Q: The target is a ribosomal subunit interface protein from Mycoplasmatota, possibly just one domain of it: MNFTIRWKDCKKSDAIANHLQNKMDNFQDFHFVEDDGKVEIVYYAKQNKYTCRMNVHVKTKGIIRAEANAYDVITSINDCANKITDQLRRVKTQFKDR

The starting binder is a nanobody: QVQLQESGGGLEQAGDSLRLSCAASGLTYNVPVAGWFRQAPGKEREFVAYISFSGKRTYYTNSVKGRFTISRDNAKNTVYLQMNSLKPEDTAVYYCARTSRSRGPEREELYIYWGQGTQVTVSS

Modelled complex:
């Protein structure tokens, strides 16, 4: 999948970018997921938390969005990706019923 | 900036096997899809195979199906082409390439970064 990463108040990391790439690539197991996405990674120092936001383009449905917060960045990414996958499963059911 | 380097080309006899490697340097997360192309003397460059970032999705041109296997090691940022049961028709310069596109990645014009190529020669 083609996607951009915005890093806010946290350092860029090849390991995190590779983890994100794997998650975004898995969304394309759903054939209706388009080839464009956006990811934002934000660190909130006062709360000592990371936020992951994902935007995924879905044919006929537009943009699916999710957000997750966690004390570590990998957990925030995994939780955000799970929320996107849950939405994609619901979209898949709609295509099968129609 | 991404730089790609192929290796492992050489002279083989028909029926032999050869493994090509494509090492990438730089940040490749924006170009996760990897492909192999080849160009025989006097012919246009043609698609051989591609692989998704996860490795779950692969696709091969018909003339190499069942003989060639594309794979990757993302920890080494390297893509491989295992070429079994080589034929004289496989003689070409082999190029690795990277694209951001997961749809239609057999299309050469979608590939952004290219290696310089490695020669594979198969004699009968």
């Amino acid at each position: 999948m083609n996607f951009t990463i915005r890093w806010k108040d946290c350092k860029k990391s090849d390991a995190i970018a590779n983890h994100l790439q794997n998650k975004m690539d898995n969304f394309q197991d759903f054939h209706f997921v388009e080839d464009d996405g956006k990811v934002e990674i934000v660190y909130y120092a006062k709360q000592n938390k990371y936020t992951c936001r994902m935007n995924v383009h879905v044919k006929t449905k537009g943009i699916i969005r999710a957000e997750a917060n966690a004390y570590d960045v990998i957990t925030s990414i995994n939780d955000c990706a799970n929320k996107i996958t849950d939405q994609l499963r619901r979209v898949k059911t709609q295509f099968k019923d129609r | 900036q991404v730089q790609l380097q192929e290796s492992g080309g050489g002279l083989e006899q028909a029926g032999d096997s050869l493994r090509l490697s494509c090492a990438a340097s730089g940040l490749t997360y924006n170009v996760p899809v990897a492909g192999w192309f080849r160009q025989a003397p006097g012919k246009e460059r043609e698609f051989v195979a591609y692989i998704s970032f996860s490795g779950k999705r692969t696709y091969y041109t018909n003339s190499v199906k069942g003989r060639f296997t594309i794979s990757r090691d993302n920890a080494k940022n390297t893509v491989y082409l295992q070429m079994n049961s080589l034929k004289p028709e496989d003689t070409a310069v082999y190029y690795c390439a990277r694209t951001s596109r997961s749809r239609g990645p057999e299309r050469e014009e979608l590939y952004i970064y290219w290696g310089q190529g490695t020669q594979v020669t198969v004699s009968s």

Where do they meet?

A: On a polar, acid-rich surface. The target's helical residues run from D14 to D29, flanked by loop residues including M1, N2, H31, V33 and D35. The binder's CDR1 lies near D14 and Q21, CDR2 covers N18 to D29, and CDR3 reaches the loops. Numbering is sequential along each chain, not an antibody scheme. Nothing here has been made or tested, and every structure and binding effect is predicted.

Q: Is F53L, in the binder's CDR2, likely to hurt the interaction?

A: Yes, it likely hurts badly. F53 rests against the target's N18, Q21 and N22, whereas the leucine candidate has no reliable pose. A broad, flat ring probably covers these amide side chains better than leucine can. The starting design remains the baseline.

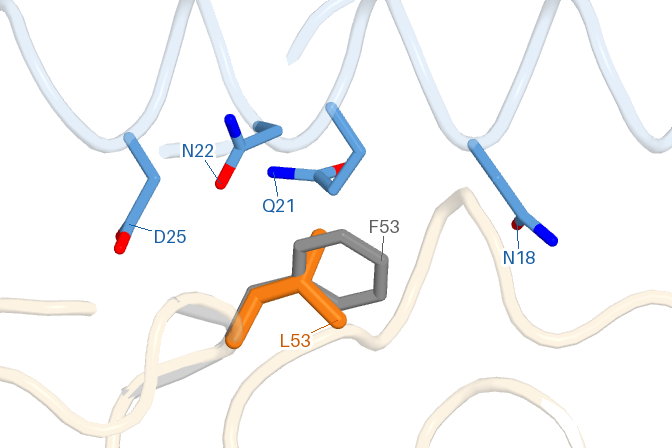
F53L overlaid on the earlier pose near target N18, Q21, N22 and D25, with the old side chain gray, the new one orange and target residues blue. These views use one predicted model apiece and draw its polar contacts as dashes; some don't hold up in repeat predictions, and the text doesn't count them.

Q: How does L27R, in CDR1, affect recognition of the target?

A: Predicted recognition improves, and this becomes the baseline. The contacts don't explain the gain. Leucine lies against the target's D14, while arginine sits near the like-charged target K12, and the binder's R103 loses a hydrogen bond to the backbone of target H31.

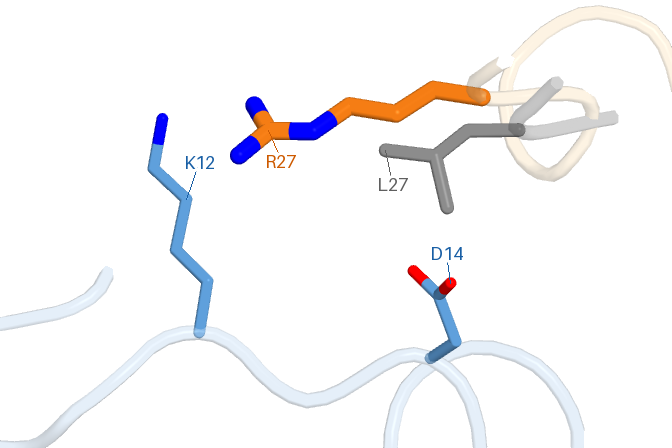
L27R beside target K12 and D14.

Q: What does R103Y, in CDR3, do to affinity?

A: Predicted affinity falls sharply, so the baseline stands. R103 hydrogen-bonds to the backbone of target V33 and lies against D35. With tyrosine, the binder cannot be placed with confidence. Arginine's reach and positive charge plausibly suit this acidic loop better than a rigid, neutral ring.

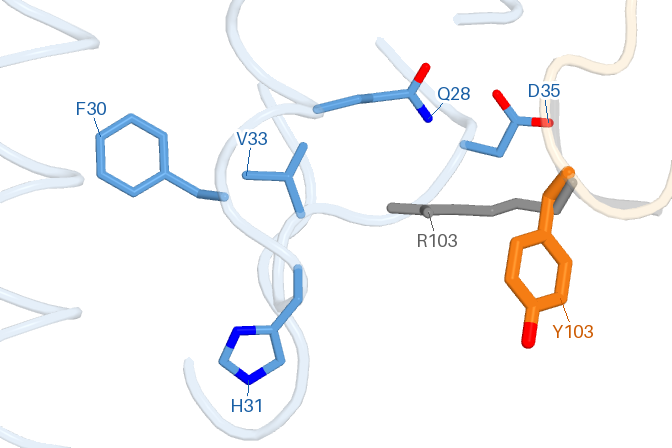
R103Y overlaid on the earlier pose near target Q28, F30, H31, V33 and D35.

Q: After S100K, also in CDR3, does the binder attach better?

A: Yes, it is predicted to, and S100K joins L27R in the baseline. Serine pairs backbone to backbone with the target's N2, while lysine only grazes M1, N2 and D35. The gain may come from a shift in CDR1: the binder's R27 leaves target K12 for D14, and its Y29 gains a hydrogen bond to D14. Some packing on the target's I5 and N18 is lost.

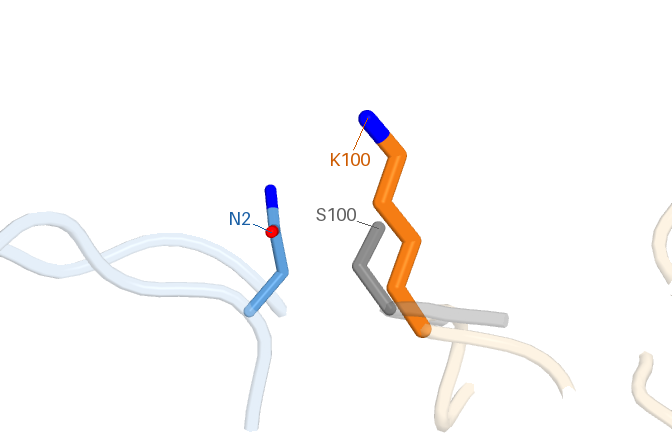
S100K beside target N2.

Q: Is F53I likely to harm the interaction?

A: Yes, severe harm is predicted, and the change is dropped. The ring here lies against target Q21, N22 and D25, and isoleucine leaves no dependable pose. Both aliphatic replacements fare alike, suggesting that hydrophobicity alone cannot substitute for phenylalanine's shape.

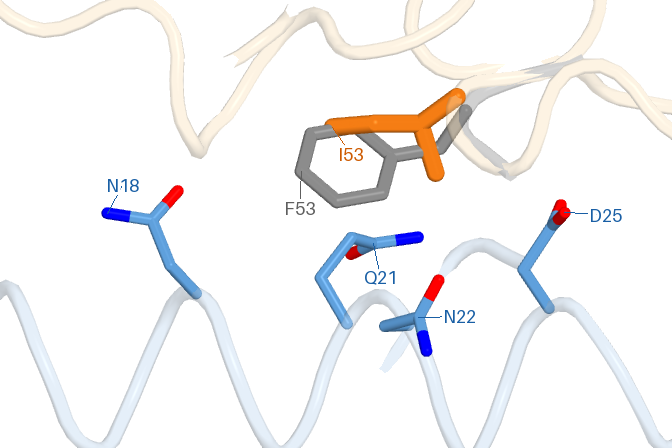
F53I overlaid on the earlier pose near target N18, Q21, N22 and D25.

Q: What happens to recognition with S54N+R57Y+P105V?

A: Predicted recognition improves greatly, and all three enter the baseline. In CDR2, S54 engages only the target's D25. Asparagine keeps the backbone hydrogen bond to D25 and adds bonds to N26 and the backbone of N22.

R57 forms salt bridges with target D25 and D29. Tyrosine gives those up but lies across D25, N26 and Q28, hydrogen-bonding to D29 and the backbones of D25 and N26. The binder's F53 also gains a backbone bond to D25, while CDR1 loses some contacts. Position 105, in CDR3, has no lasting target contact either way. The richer CDR2 network is a plausible cause, but no single change can take the credit.

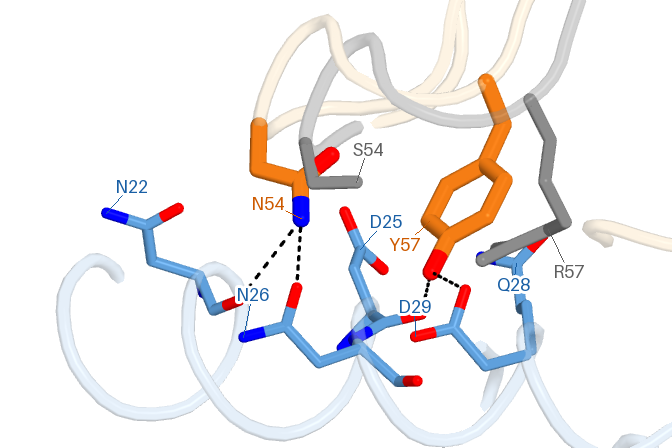
R57Y and S54N among target N22, D25, N26, Q28 and D29.

Q: What is the effect of S102Y, in CDR3, on affinity?

A: Predicted affinity drops steeply, and the baseline is kept. S102 hydrogen-bonds to the target's M1 backbone and, through both side chain and backbone, to D35. Tyrosine keeps the M1 bond and the backbone bond to D35, and adds bonds to Q21 and D25. However, the binder's Y57 loses packing on target D25 and N26, and K100 loses it on N2. The ring seems to win its contacts by displacing others.

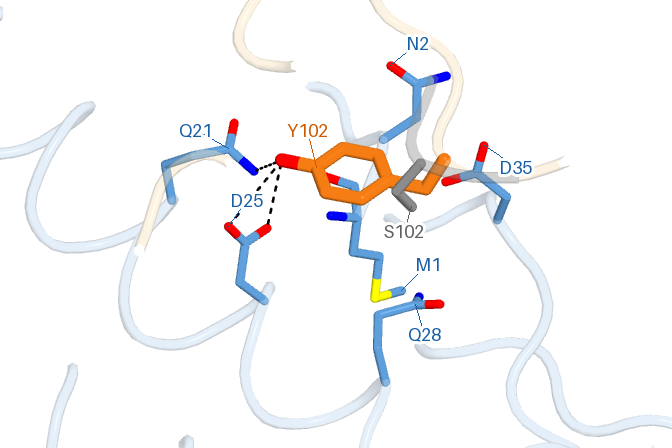
S102Y among target M1, N2, Q21, D25, Q28 and D35.

Q: Does the binder attach better with S102L?

A: No, it is expected to attach far less well, so serine stays. Leucine keeps the backbone bond to target D35 and touches Q28, but loses serine's other hydrogen bonds. The binder's N54 and Y57 also lose bonds to the backbones of target N22 and D25, though Y57 gains one to Q28. Again, bulk here appears to disturb CDR2.

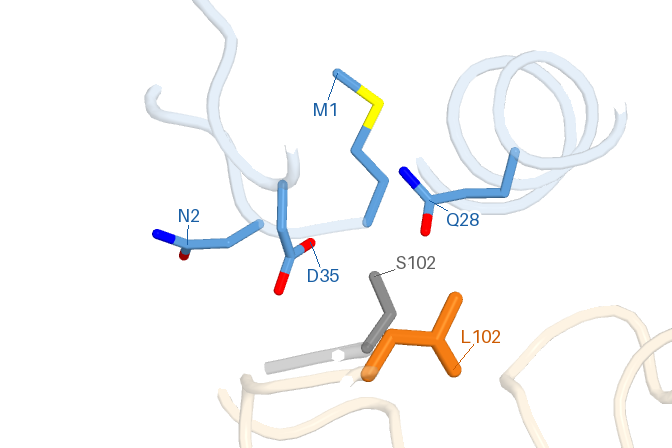
S102L among target M1, N2, Q28 and D35.

Q: Is N54A likely to weaken the interaction?

A: Yes, probably by a lot, and it is not kept. Asparagine bonds to the target's N22, D25 and N26, whereas alanine scarcely reaches N22 and D25. The neighbouring binder residues F53 and Y57 lose hydrogen bonds to D25 too. The amide, which both donates and accepts hydrogen bonds, seems to help seat the whole loop.

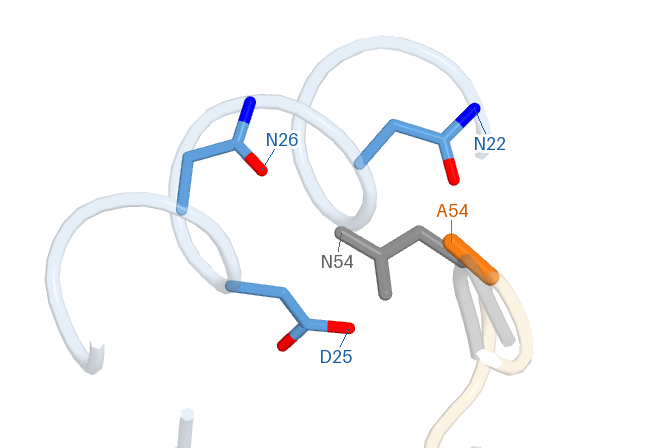
N54A beside target N22, D25 and N26.

Q: How does K100H affect recognition?

A: Predicted recognition is essentially the same, and the baseline keeps lysine. Both side chains rest against the target's N2, although with histidine the binder's R101 loses its bond to the backbone of target D35. A full positive charge seems unnecessary at this position.

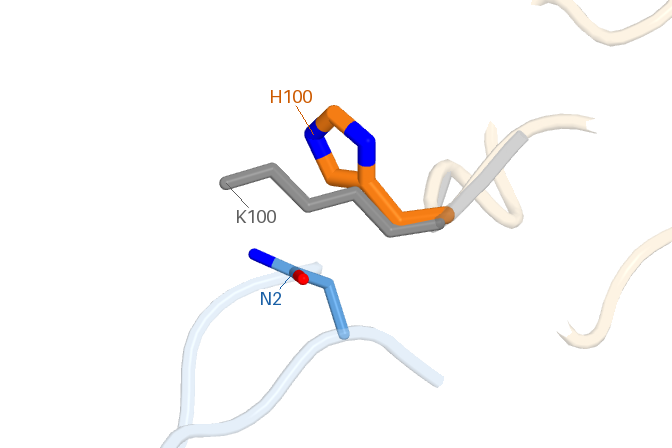
K100H beside target N2.

Q: What does G104E, in CDR3, do to affinity?

A: It has no discernible predicted effect, so the baseline stands. Neither glycine nor glutamate makes lasting contact with the target, which may be why an acid is tolerated. The bond from binder R101 to target D35 is again lost at no evident cost.

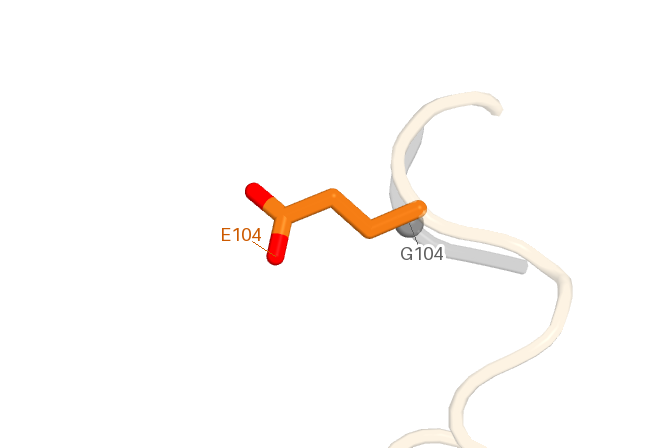
G104E, with no target residue close enough to be drawn.

Q: After Y57E, does the binder attach better?

A: No, predicted attachment is much poorer, and tyrosine stays. Its contacts span the target's D25, N26, Q28 and D29, while the glutamate candidate has no trustworthy pose. Glutamate removes the ring and would bring negative charge near two aspartates, so lost packing and repulsion may both contribute.

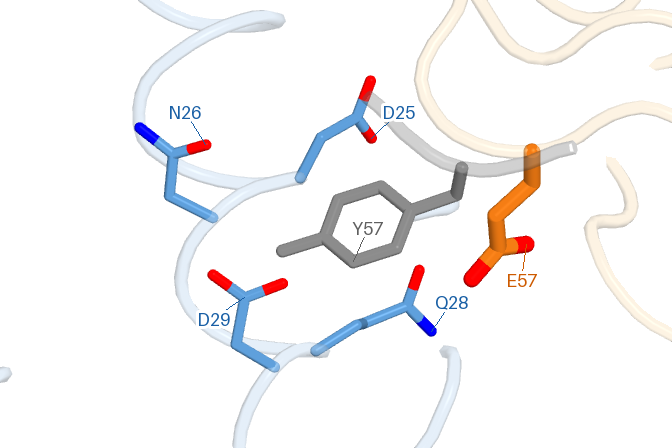
Y57E beside target D25, N26, Q28 and D29.

Q: Is R101P, in CDR3, likely to hurt the interaction?

A: Yes, it likely does, though less severely than Y57E, and it is left out. R101 hydrogen-bonds to the backbone of target D35, while proline only brushes N2 and D35. The binder's N54 also loses its bond to target N22. Since other candidates lose the D35 bond harmlessly, proline's rigidity or the missing charge is a likelier cause.

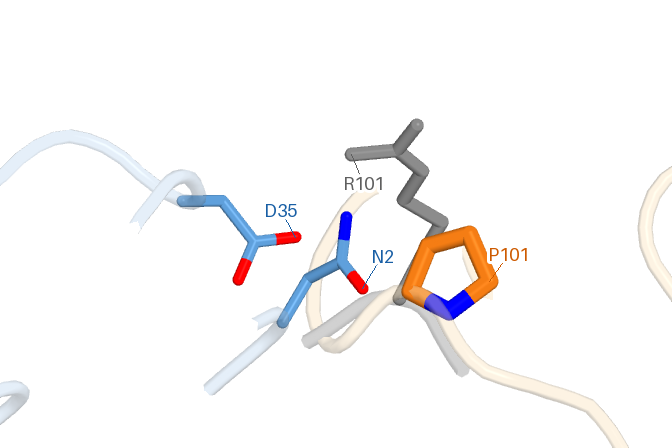
R101P beside target N2 and D35.

Q: How does Y50R+N54S+S102D affect recognition?

A: Predicted recognition suffers greatly, and none is kept. In the baseline, CDR2's Y50 just skims target Q28, N54 bonds along the helix, and S102 bonds to M1 and D35. The candidate has no reliable pose. Serine may reach less of the helix than asparagine, and aspartate may repel target D35, but the three effects cannot be separated.

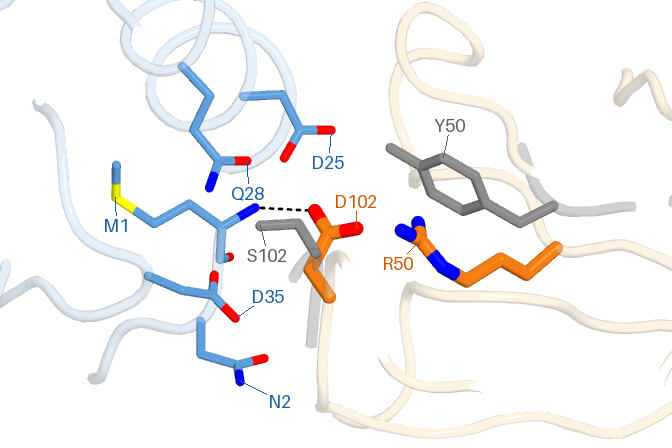
S102D and Y50R near target M1, N2, D25, Q28 and D35.

Q: What is the effect of S102A on affinity?

A: Predicted affinity is about the same, and the baseline keeps serine. Alanine loses the side-chain bonds to target M1 and D35 but retains the backbone bond to D35. The hydroxyl therefore looks dispensable, and the losses with tyrosine and leucine are better attributed to size.

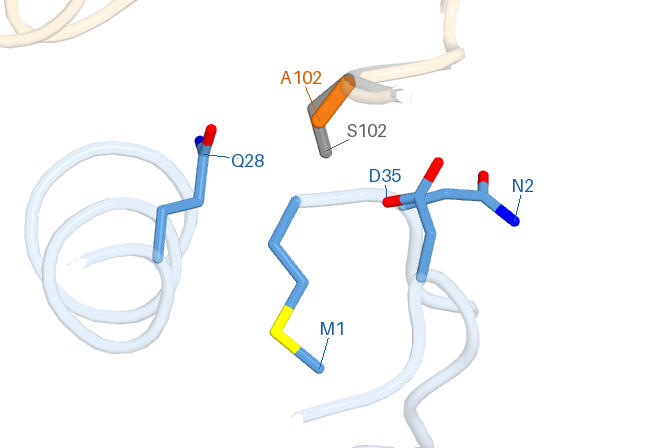
S102A among target M1, N2, Q28 and D35.

Q: Does the binder attach better after R27G+Y50D+S102L?

A: No, it is predicted to attach far less well, and the baseline stands. No convincing pose emerges. Glycine cannot make the salt bridge that R27 now forms with target D14, and aspartate replaces a ring near Q28 with charge. S102L causes a large predicted loss by itself, so this says little about the other two.

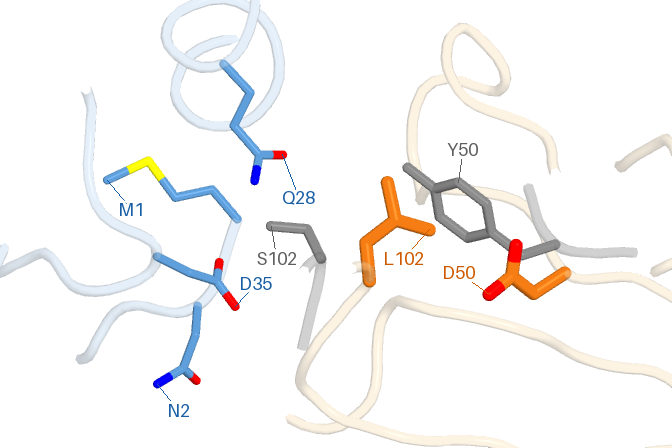
S102L and Y50D near target M1, N2, Q28 and D35.

Q: Which design is best overall?

A: The one carrying L27R+S54N+R57Y+S100K+P105V. It is predicted to bind far better than the start, with a confidently modelled interface.

Its sequence is: QVQLQESGGGLEQAGDSLRLSCAASGRTYNVPVAGWFRQAPGKEREFVAYISFNGKYTYYTNSVKGRFTISRDNAKNTVYLQMNSLKPEDTAVYYCARTKRSRGVEREELYIYWGQGTQVTVSS

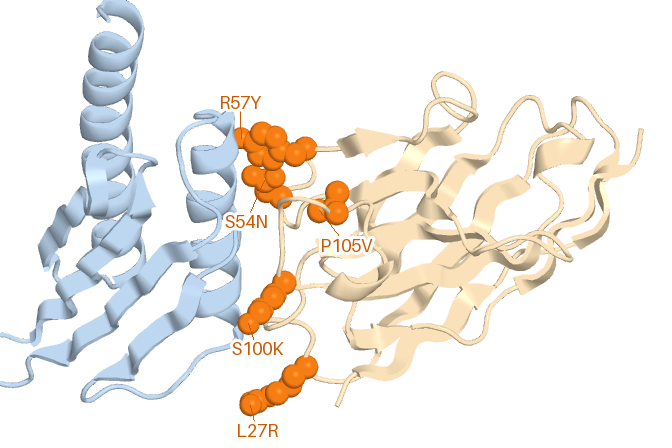
The final complex, with the target pale blue, the binder pale orange and side chains that differ from the start as orange spheres.

Q: What does this target want from a binder?

A: The predictions favor a CDR2 fitted closely to the target's helix from N18 to D29. That means a flat aromatic ring at binder position 53, a hydrogen-bonding amide at 54, and tyrosine at 57 for both packing and polar contacts. The binder's K56 pairs with target D29, though no candidate tests it.

In CDR3, they favor arginine at 103 near target V33 and D35, a small residue such as serine or alanine at 102, and arginine over proline at 101. Lysine or histidine serves at 100, and 104 tolerates glutamate. In CDR1, arginine is preferred to leucine at 27, near target D14.

They argue against leucine or isoleucine at 53, alanine at 54, an acid at 57, tyrosine at 103, and bulk at 102, even when that bulk makes new contacts.